Client: Which surface does this nanobody cover on its target, a FeoA-like domain protein from Methanomicrobia?
Target sequence: MMLTDLNSNDRARVTAIVGGHGFRQQLALRGIADGCTVKIISCSRGPVIVEVKGSILALGRGMAQKIRVMRLNS
Starting nanobody: EVQLLESGGGLVQPGGSLRLSCAASGRTFSILYMAWFRQAPGKERELVSEIESSGITDYADSVKGRFTISRDNSKNTLYLQMNSLKPEDTAVYYCNAVRVVRRRVYHYWGQGTLVTVSS

Structure prediction before any mutation:
Amino acid sequence: MMLTDLNSNDRARVTAIVGGHGFRQQLALRGIADGCTVKIISCSRGPVIVEVKGSILALGRGMAQKIRVMRLNS
Amino acid sequence: EVQLLESGGGLVQPGGSLRLSCAASGRTFSILYMAWFRQAPGKERELVSEIESSGITDYADSVKGRFTISRDNSKNTLYLQMNSLKPEDTAVYYCNAVRVVRRRVYHYWGQGTLVTVSS
Repeated sequence: MMLTDLNSNDRARVTAIVGGHGFRQQLALRGIADGCTVKIISCSRGPVIVEVKGSILALGRGMAQKIRVMRLNS
Repeated sequence: EVQLLESGGGLVQPGGSLRLSCAASGRTFSILYMAWFRQAPGKERELVSEIESSGITDYADSVKGRFTISRDNSKNTLYLQMNSLKPEDTAVYYCNAVRVVRRRVYHYWGQGTLVTVSS
């Protein structure tokens, strides 16, 4: 599933990032890489707002649609 | 709160250029994201370009290579440089900003600026 498929307050693990090396490097500088955990703050139309490693980030929908995740909520 | 005012729209011939501006005022410190959307008559509003606080940008496929988004943080102003304009770019262009305060998310929209590309 993609990051854009999650709901508010969902926690998930990044399983893959679809894109070139530069794209993955840009996300890694912001703390987003394979294996990291994210929490969804807001997932309305527009950007996906996430918390990663204690920081809050706004991910454009185009970028968020390229981030494959596995939901961790139970 | 946050107010967004677009400007720079107008009438231009195909192949022409325009530069849109969006001045943000109010509590702009916590704006994490800004974007341009457009809405043509009878169509849904669509994302044109976006810029995140880190400076990362993205574009709709239909405008890649022709449009450039940028932001001047010292003036709290978002820009859209539109080159090689086509009649299908005719729309009202809207500025969007997203602000996050104490984990609450706020969306702000301008009133829009009309761009008409007509031969």

Consultant: It covers a patch of strands, loops and helices. CDR2 faces target Arg30, Gly60 and Met63, while CDR3 lies over target Pro47, Ile49 and Ile56. Numbering is sequential along each chain, without an antibody scheme. Every structure and every gain, loss or tie here is a computational estimate, not a measurement.

Client: Binder Glu52 forms a salt bridge with target Arg30, touches Leu59 and hydrogen-bonds to the Gly60 backbone; binder Thr57 has no lasting contact. What is the net effect of p.Glu52Phe with p.Thr57Ile?

Consultant: A predicted net loss in binding, with no reliable pose. Phenylalanine can make neither polar interaction, which may explain it, though both replacements come together. The start remains the working design.

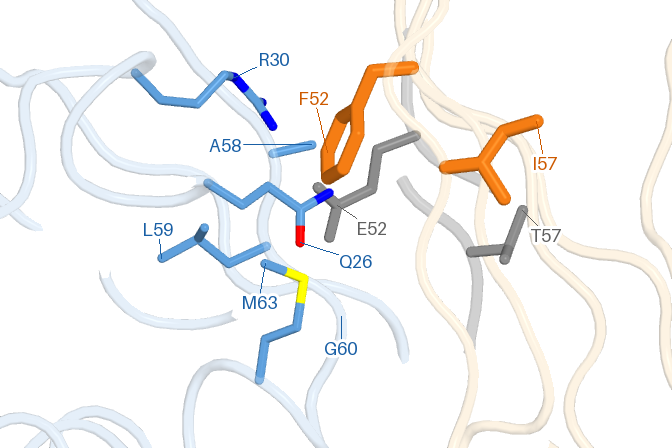
Replacements p.Glu52Phe and p.Thr57Ile, with target Arg30 and Gly60; old side chains are gray, new ones orange and target residues blue. Dashes in these pictures mark polar contacts in a single prediction; the text counts only contacts that most of the models share.

Client: Suppose p.Glu52Tyr, p.Ile56Phe, p.Asp58Leu and p.Val100Ile are present. Binder Ile56 touches target Gln26 and Met63, Asp58 grazes Gly62 and Met63, and Val100 meets target Ile49 and Ile56. Is this a poorer binder?

Consultant: No, a far better one by prediction, and it becomes the working design. Tyr52 gives up the salt bridge but keeps the Gly60 bond and meets target Met63. Phe56 adds target Phe23, Leu58 settles against Gly62 and Met63, and Ile100 rests on target Ile56 and Leu57. Binder Glu50 gains a bond to the Met63 backbone, and framework Phe37 reaches the target. Greasy side chains enclosing the methionine probably help, but no replacement can take sole credit.

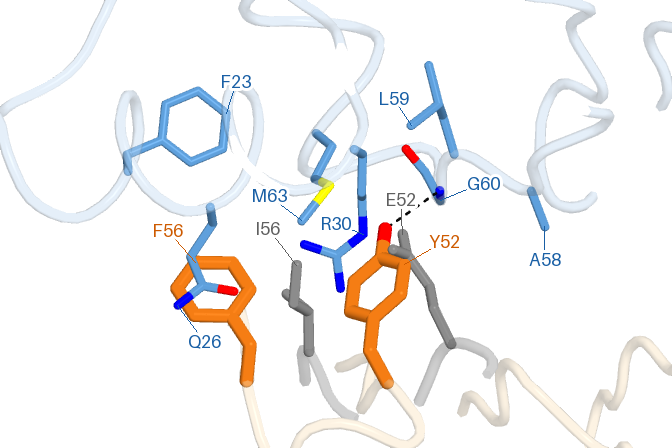
Replacements p.Glu52Tyr and p.Ile56Phe, with target Phe23, Gly60 and Met63.

Client: Binder Ser30 has no stable contact, and His107 leans on target Ile49. Say whether p.Ser30Gly with p.His107Asn raises binding.

Consultant: It does in the prediction, and both are carried forward. Gly30 still has no stable contact and Asn107 only brushes target Ser44, so the contacts leave the gain unexplained.

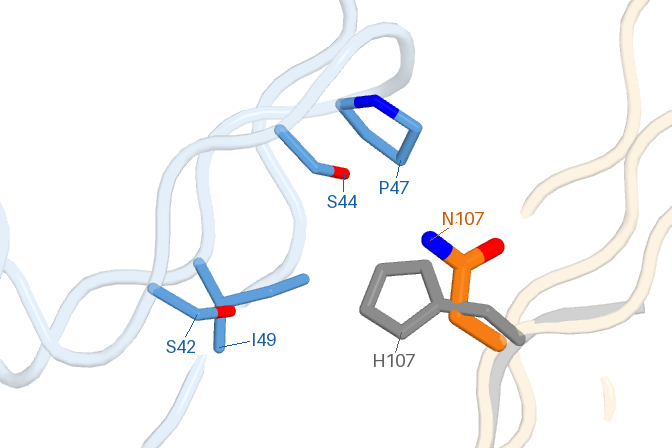
Replacement p.His107Asn, with target Ser44 and Ile49.

Client: Binder Tyr33 covers target Pro47 and Gly60, Glu50 bonds to the backbone of Arg61, Gly62 and Met63, Phe56 touches Phe23, Gln26 and Met63, and Val105 meets Ile49. Would you expect p.Tyr33Lys, p.Glu50Asp, p.Phe56Leu and p.Val105Ile to loosen the hold?

Consultant: Yes, the predicted hold loosens greatly, and no dependable pose emerges. Two rings disappear, and the shorter aspartate may not reach the target backbone.

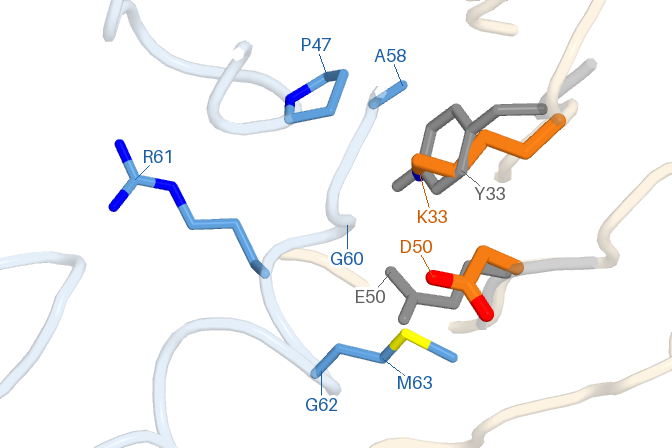
Replacements p.Glu50Asp and p.Tyr33Lys laid onto the earlier pose, with target Pro47 and Gly60 to Met63.

Client: Binder Tyr52 bonds to target Gly60 and lies against Met63. Evaluate p.Tyr52Asp: better, worse or equivalent?

Consultant: A far worse predicted binder, with its placement uncertain. This replacement stands alone, so the position matters. Aspartate is probably too short to supply either contact.

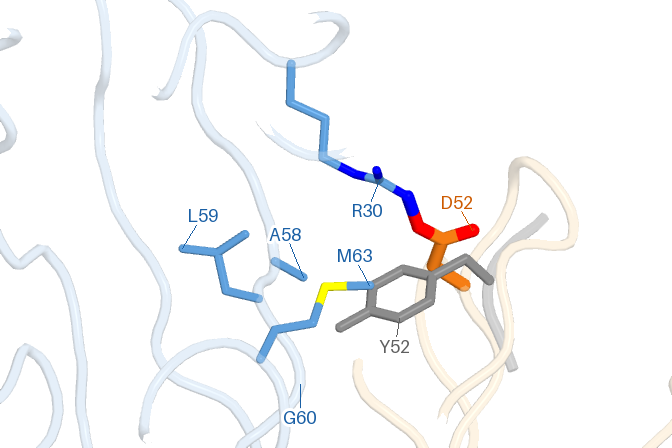
Replacement p.Tyr52Asp, with target Arg30, Gly60 and Met63.

Client: Binder Arg103 pairs with target Glu51, bonds to the Gly54 backbone and touches target Ile56. What is the net effect of p.Arg103Lys plus p.Phe56Leu, which removes the ring beside target Phe23?

Consultant: A large predicted loss. Leu56 keeps Gln26 and Met63 but misses Phe23. Lys103 retains its charge yet loses the salt bridge, perhaps for lack of arginine's reach and broad tip. Either could be costly, and a new hydrogen bond from binder Ser54 to target Arg30 does not compensate.

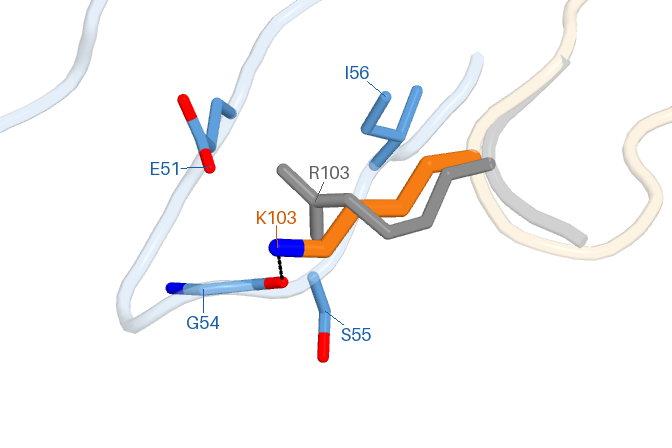
Replacement p.Arg103Lys, with target Glu51, Gly54 and Ile56.

Client: Suppose we have p.Tyr52Phe, p.Leu58Trp, p.Val105Leu and p.Asn107Tyr, where the old residues meet target Gly60, Met63, Ile49 and Ser44, respectively. Does binding suffer?

Consultant: Yes, predicted binding is much poorer, without a trustworthy pose. Phe52 lacks the hydroxyl that presumably bonds to Gly60, and the three larger side chains may crowd the interface.

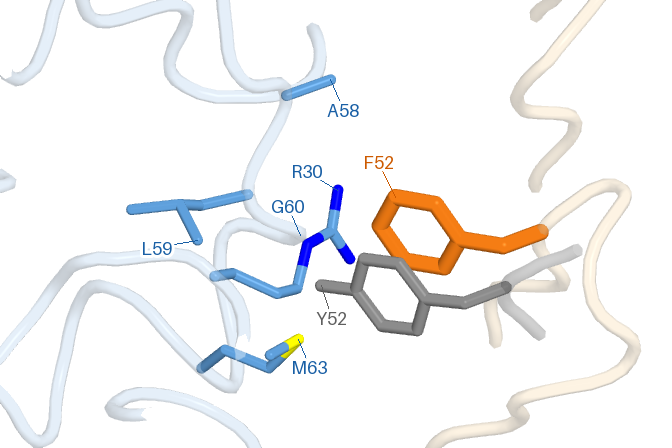
Replacement p.Tyr52Phe, with target Gly60 and Met63.

Client: Binder Glu50 and Tyr52 together bond to the target backbone from Gly60 to Met63. Say whether p.Glu50Asp with p.Tyr52Lys raises binding.

Consultant: It doesn't; predicted binding drops steeply, and the pose is unresolved. Both backbone anchors change, and lysine may also be repelled by target Arg30.

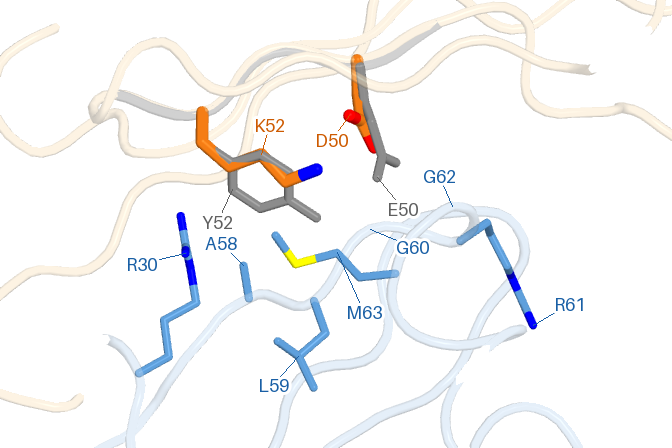
Replacements p.Glu50Asp and p.Tyr52Lys laid onto the earlier pose, with target Arg30 and Gly60 to Met63.

Client: Binder Val98 sits on target Pro47 and Ala58, Tyr33 also on Pro47, Leu58 on Met63, and Ile100 on Ile56 and Leu57. Would you expect p.Tyr33Trp, p.Leu58Phe, p.Val98Ala and p.Ile100Leu to loosen the hold?

Consultant: Yes, sharply in the model, which finds no convincing pose. All four new residues suit greasy surfaces, so shape is the likelier problem.

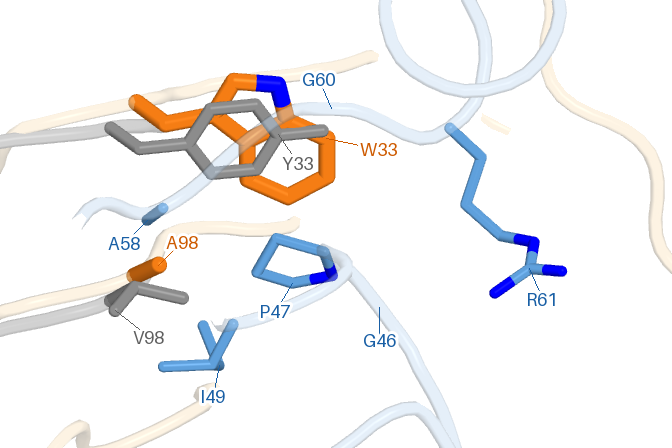
Replacements p.Tyr33Trp and p.Val98Ala, with target Pro47 and Ala58.

Client: Evaluate p.Tyr33Gln, p.Val98Tyr, p.Ile100Val and p.Arg103Tyr, at positions covering target Pro47, Ala58, Ile56 and Glu51.

Consultant: A far worse binder by prediction, with no settled position. Tyrosine cannot replace the salt bridge to Glu51, and a ring at binder position 98 may be too bulky.

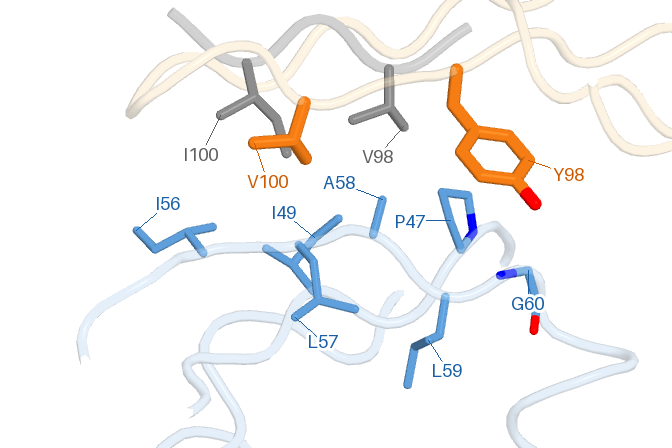
Replacements p.Val98Tyr and p.Ile100Val, with target Pro47, Ile56 and Ala58.

Client: What is the net effect of p.Tyr33Thr, p.Glu50Asp, p.Tyr52Ile and p.Arg103Thr? The old residues hold target Pro47, the Gly60 to Met63 backbone, and Glu51.

Consultant: A large computed loss, with no reliable docking. Every side chain gets shorter, probably weakening several anchors at once.

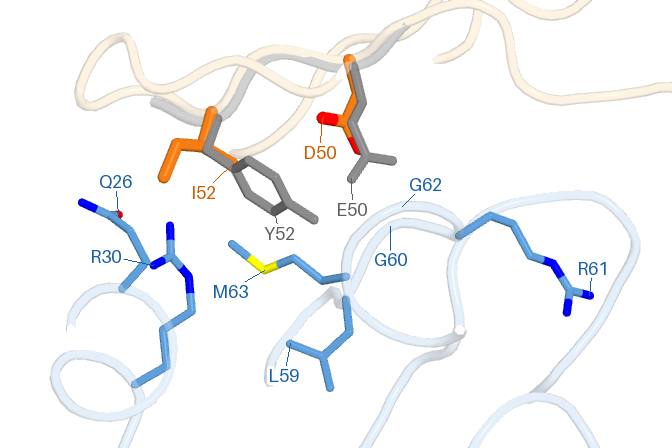
Replacements p.Glu50Asp and p.Tyr52Ile laid onto the earlier pose, with target Gly60 to Met63.

Client: Binder Val98 touches target Pro47 and Ala58, and Asn107 skims Ser44. Suppose p.Val98Ile and p.Asn107Pro are present. Is the binder poorer?

Consultant: Yes, it is predicted to be much poorer. Ile98 keeps both contacts and adds target Ile49, while Pro107 has no lasting contact. That hardly explains the drop; proline may distort CDR3, or isoleucine may fit too tightly.

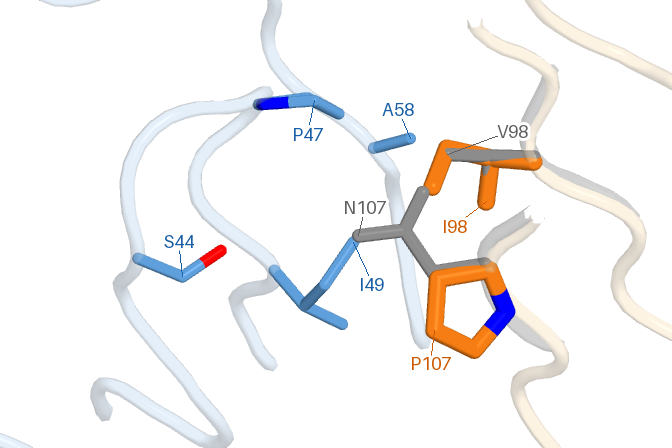
Replacements p.Val98Ile and p.Asn107Pro, with target Ser44, Pro47 and Ile49.

Client: Binder Phe56 lies against target Phe23, Gln26 and Met63, and Ile100 against Ile56 and Leu57. Say whether p.Phe56Leu with p.Ile100Phe raises binding.

Consultant: It doesn't; it greatly lowers predicted binding and leaves the pose in doubt. Leucine may underfill one site while phenylalanine overfills the other.

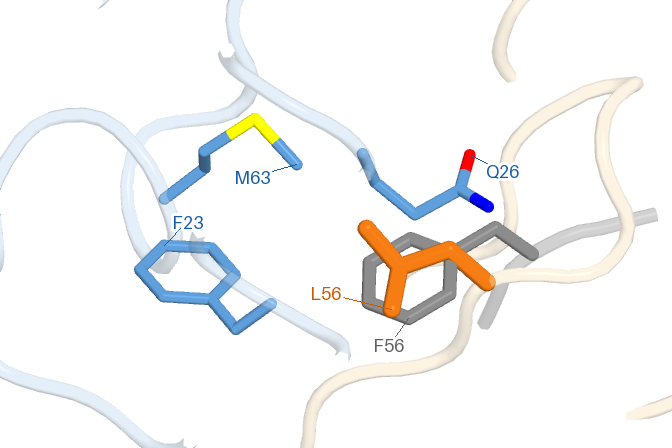
Replacement p.Phe56Leu, with target Phe23, Gln26 and Met63.

Client: Would you expect p.Tyr33His, p.Glu50Trp, p.Leu58Ser and p.Val105Trp to loosen the hold? The current residues meet target Pro47, the Arg61 to Met63 backbone, Met63 and Ile49, respectively.

Consultant: Yes, the modelled hold is far looser, with no credible pose. Tryptophan cannot reproduce glutamate's hydrogen bonds, and serine probably leaves Met63 less covered.

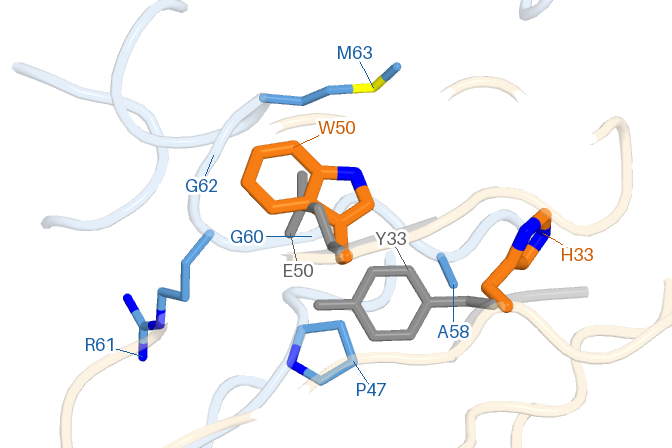
Replacements p.Glu50Trp and p.Tyr33His laid onto the earlier pose, with target Pro47 and Gly60 to Met63.

Client: Binder Ser54 only grazes target Gln26 and Arg30. Evaluate p.Ser54Asp.

Consultant: A better predicted binder, and the new working design. Asp54 forms a salt bridge with Arg30, the likely source of the gain. The arginine has an acidic partner again, while binder Tyr52 stays in place and now touches it too.

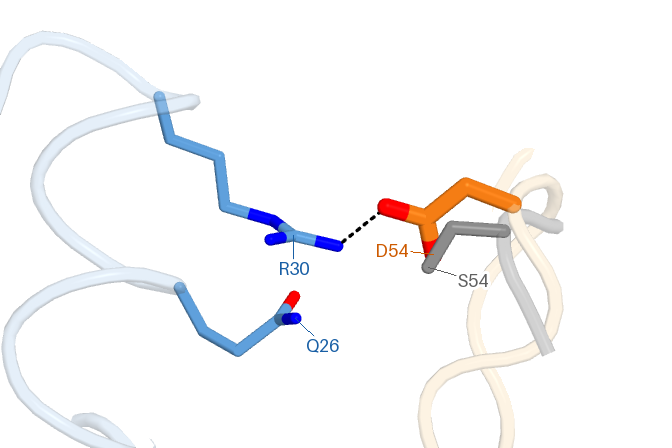
Replacement p.Ser54Asp, with target Gln26 and Arg30.

Client: Binder Phe56 now touches target Gln26 and Met63, and Leu58 covers Gly62 and Met63. What is the net effect of p.Phe56Ile with p.Leu58Asp?

Consultant: A large predicted loss. Binder Ile56 keeps only Gln26, Asp58 pairs with target Lys66, and binder Glu50 loses its bond to Met63. The new salt bridge apparently cannot repay uncovering the methionine.

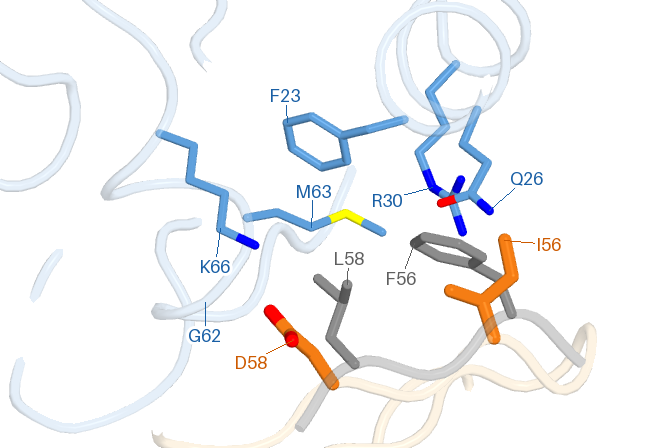
Replacements p.Phe56Ile and p.Leu58Asp, with target Gln26, Met63 and Lys66.

Client: Suppose p.Tyr52Lys and p.Phe56Gly replace the two rings touching target Met63. Is that a poorer binder?

Consultant: Yes, far poorer in the prediction, with no dependable placement. Glycine offers no side chain for packing, and lysine probably sits badly beside target Arg30.

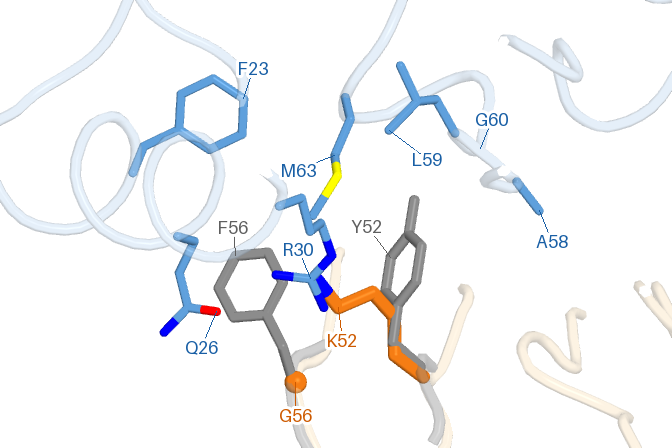
Replacements p.Tyr52Lys and p.Phe56Gly laid onto the earlier pose, with target Arg30 and Met63.

Client: Say whether p.Tyr33Phe, p.Tyr52His, p.Leu58Tyr and p.Ile100Val raise binding. The old residues rest on target Pro47, Gly60, Met63 and Leu57, among others.

Consultant: They don't; computed binding falls heavily, and the pose is uncertain. Histidine may not reach Gly60 as tyrosine does, but the four effects cannot be separated.

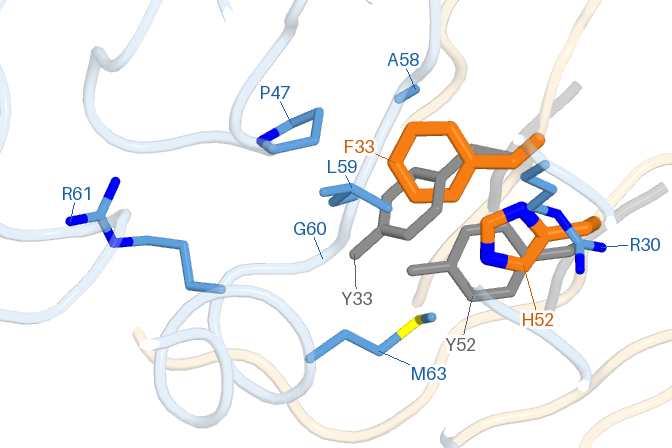
Replacements p.Tyr52His and p.Tyr33Phe, with target Pro47, Gly60 and Met63.

Client: Binder Tyr52 touches target Arg30 and Met63 and bonds to Gly60. Would you expect p.Tyr52Glu, restoring the starting residue, to loosen the hold?

Consultant: Yes, the predicted hold loosens greatly, and no firm pose remains. Glutamate has a pose in the starting design, so context seems to matter. Here it removes the ring beside Met63 and may compete with binder Asp54 for Arg30.

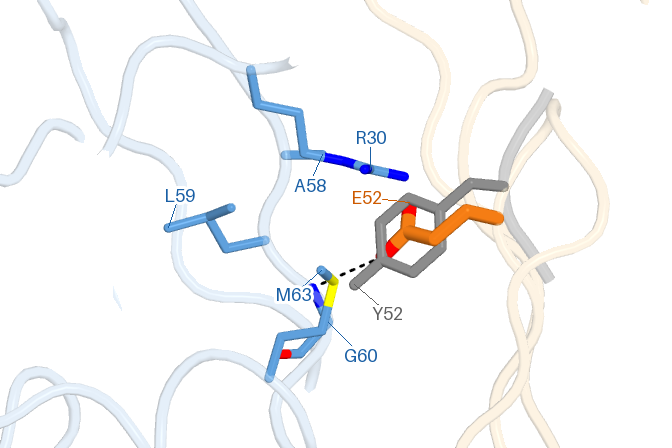
Replacement p.Tyr52Glu, with target Arg30, Gly60 and Met63.

Client: Which candidate is best overall?

Consultant: The one carrying p.Ser30Gly, p.Glu52Tyr, p.Ser54Asp, p.Ile56Phe, p.Asp58Leu, p.Val100Ile and p.His107Asn. It is predicted to bind far better than the start, with a confidently modelled interface.
Its sequence: EVQLLESGGGLVQPGGSLRLSCAASGRTFGILYMAWFRQAPGKERELVSEIYSDGFTLYADSVKGRFTISRDNSKNTLYLQMNSLKPEDTAVYYCNAVRIVRRRVYNYWGQGTLVTVSS

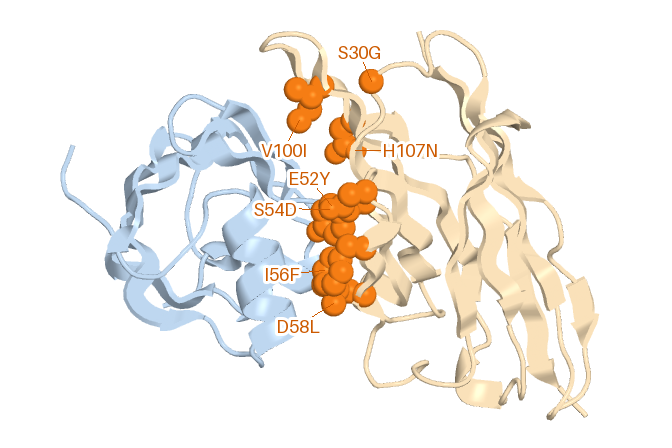
The whole final complex, target pale blue and binder pale orange, with side chains differing from the start as orange spheres.

Client: What does this target want from a binder?

Consultant: The predictions favor enclosing target Met63 with binder Tyr52, Phe56 and Leu58, while Tyr52 and Glu50 hydrogen-bond to the backbone from Gly60 to Met63. They favor closely fitting nonpolar contacts along the neighboring surface: binder Tyr33 and Val98 on target Pro47 and Ala58, Ile100 on Ile56 and Leu57, and Val105 on Ile49. Opposite charges flank these, binder Asp54 meeting target Arg30 and Arg103 meeting Glu51.

Single replacements support only Tyr52 and Asp54; the rest is inferred from contacts and grouped changes. On that evidence, avoid a charge at binder position 52 in this setting, shrinking positions 50, 56 or 103, crowding the snug nonpolar sites, and trading the cover over Met63 for a salt bridge.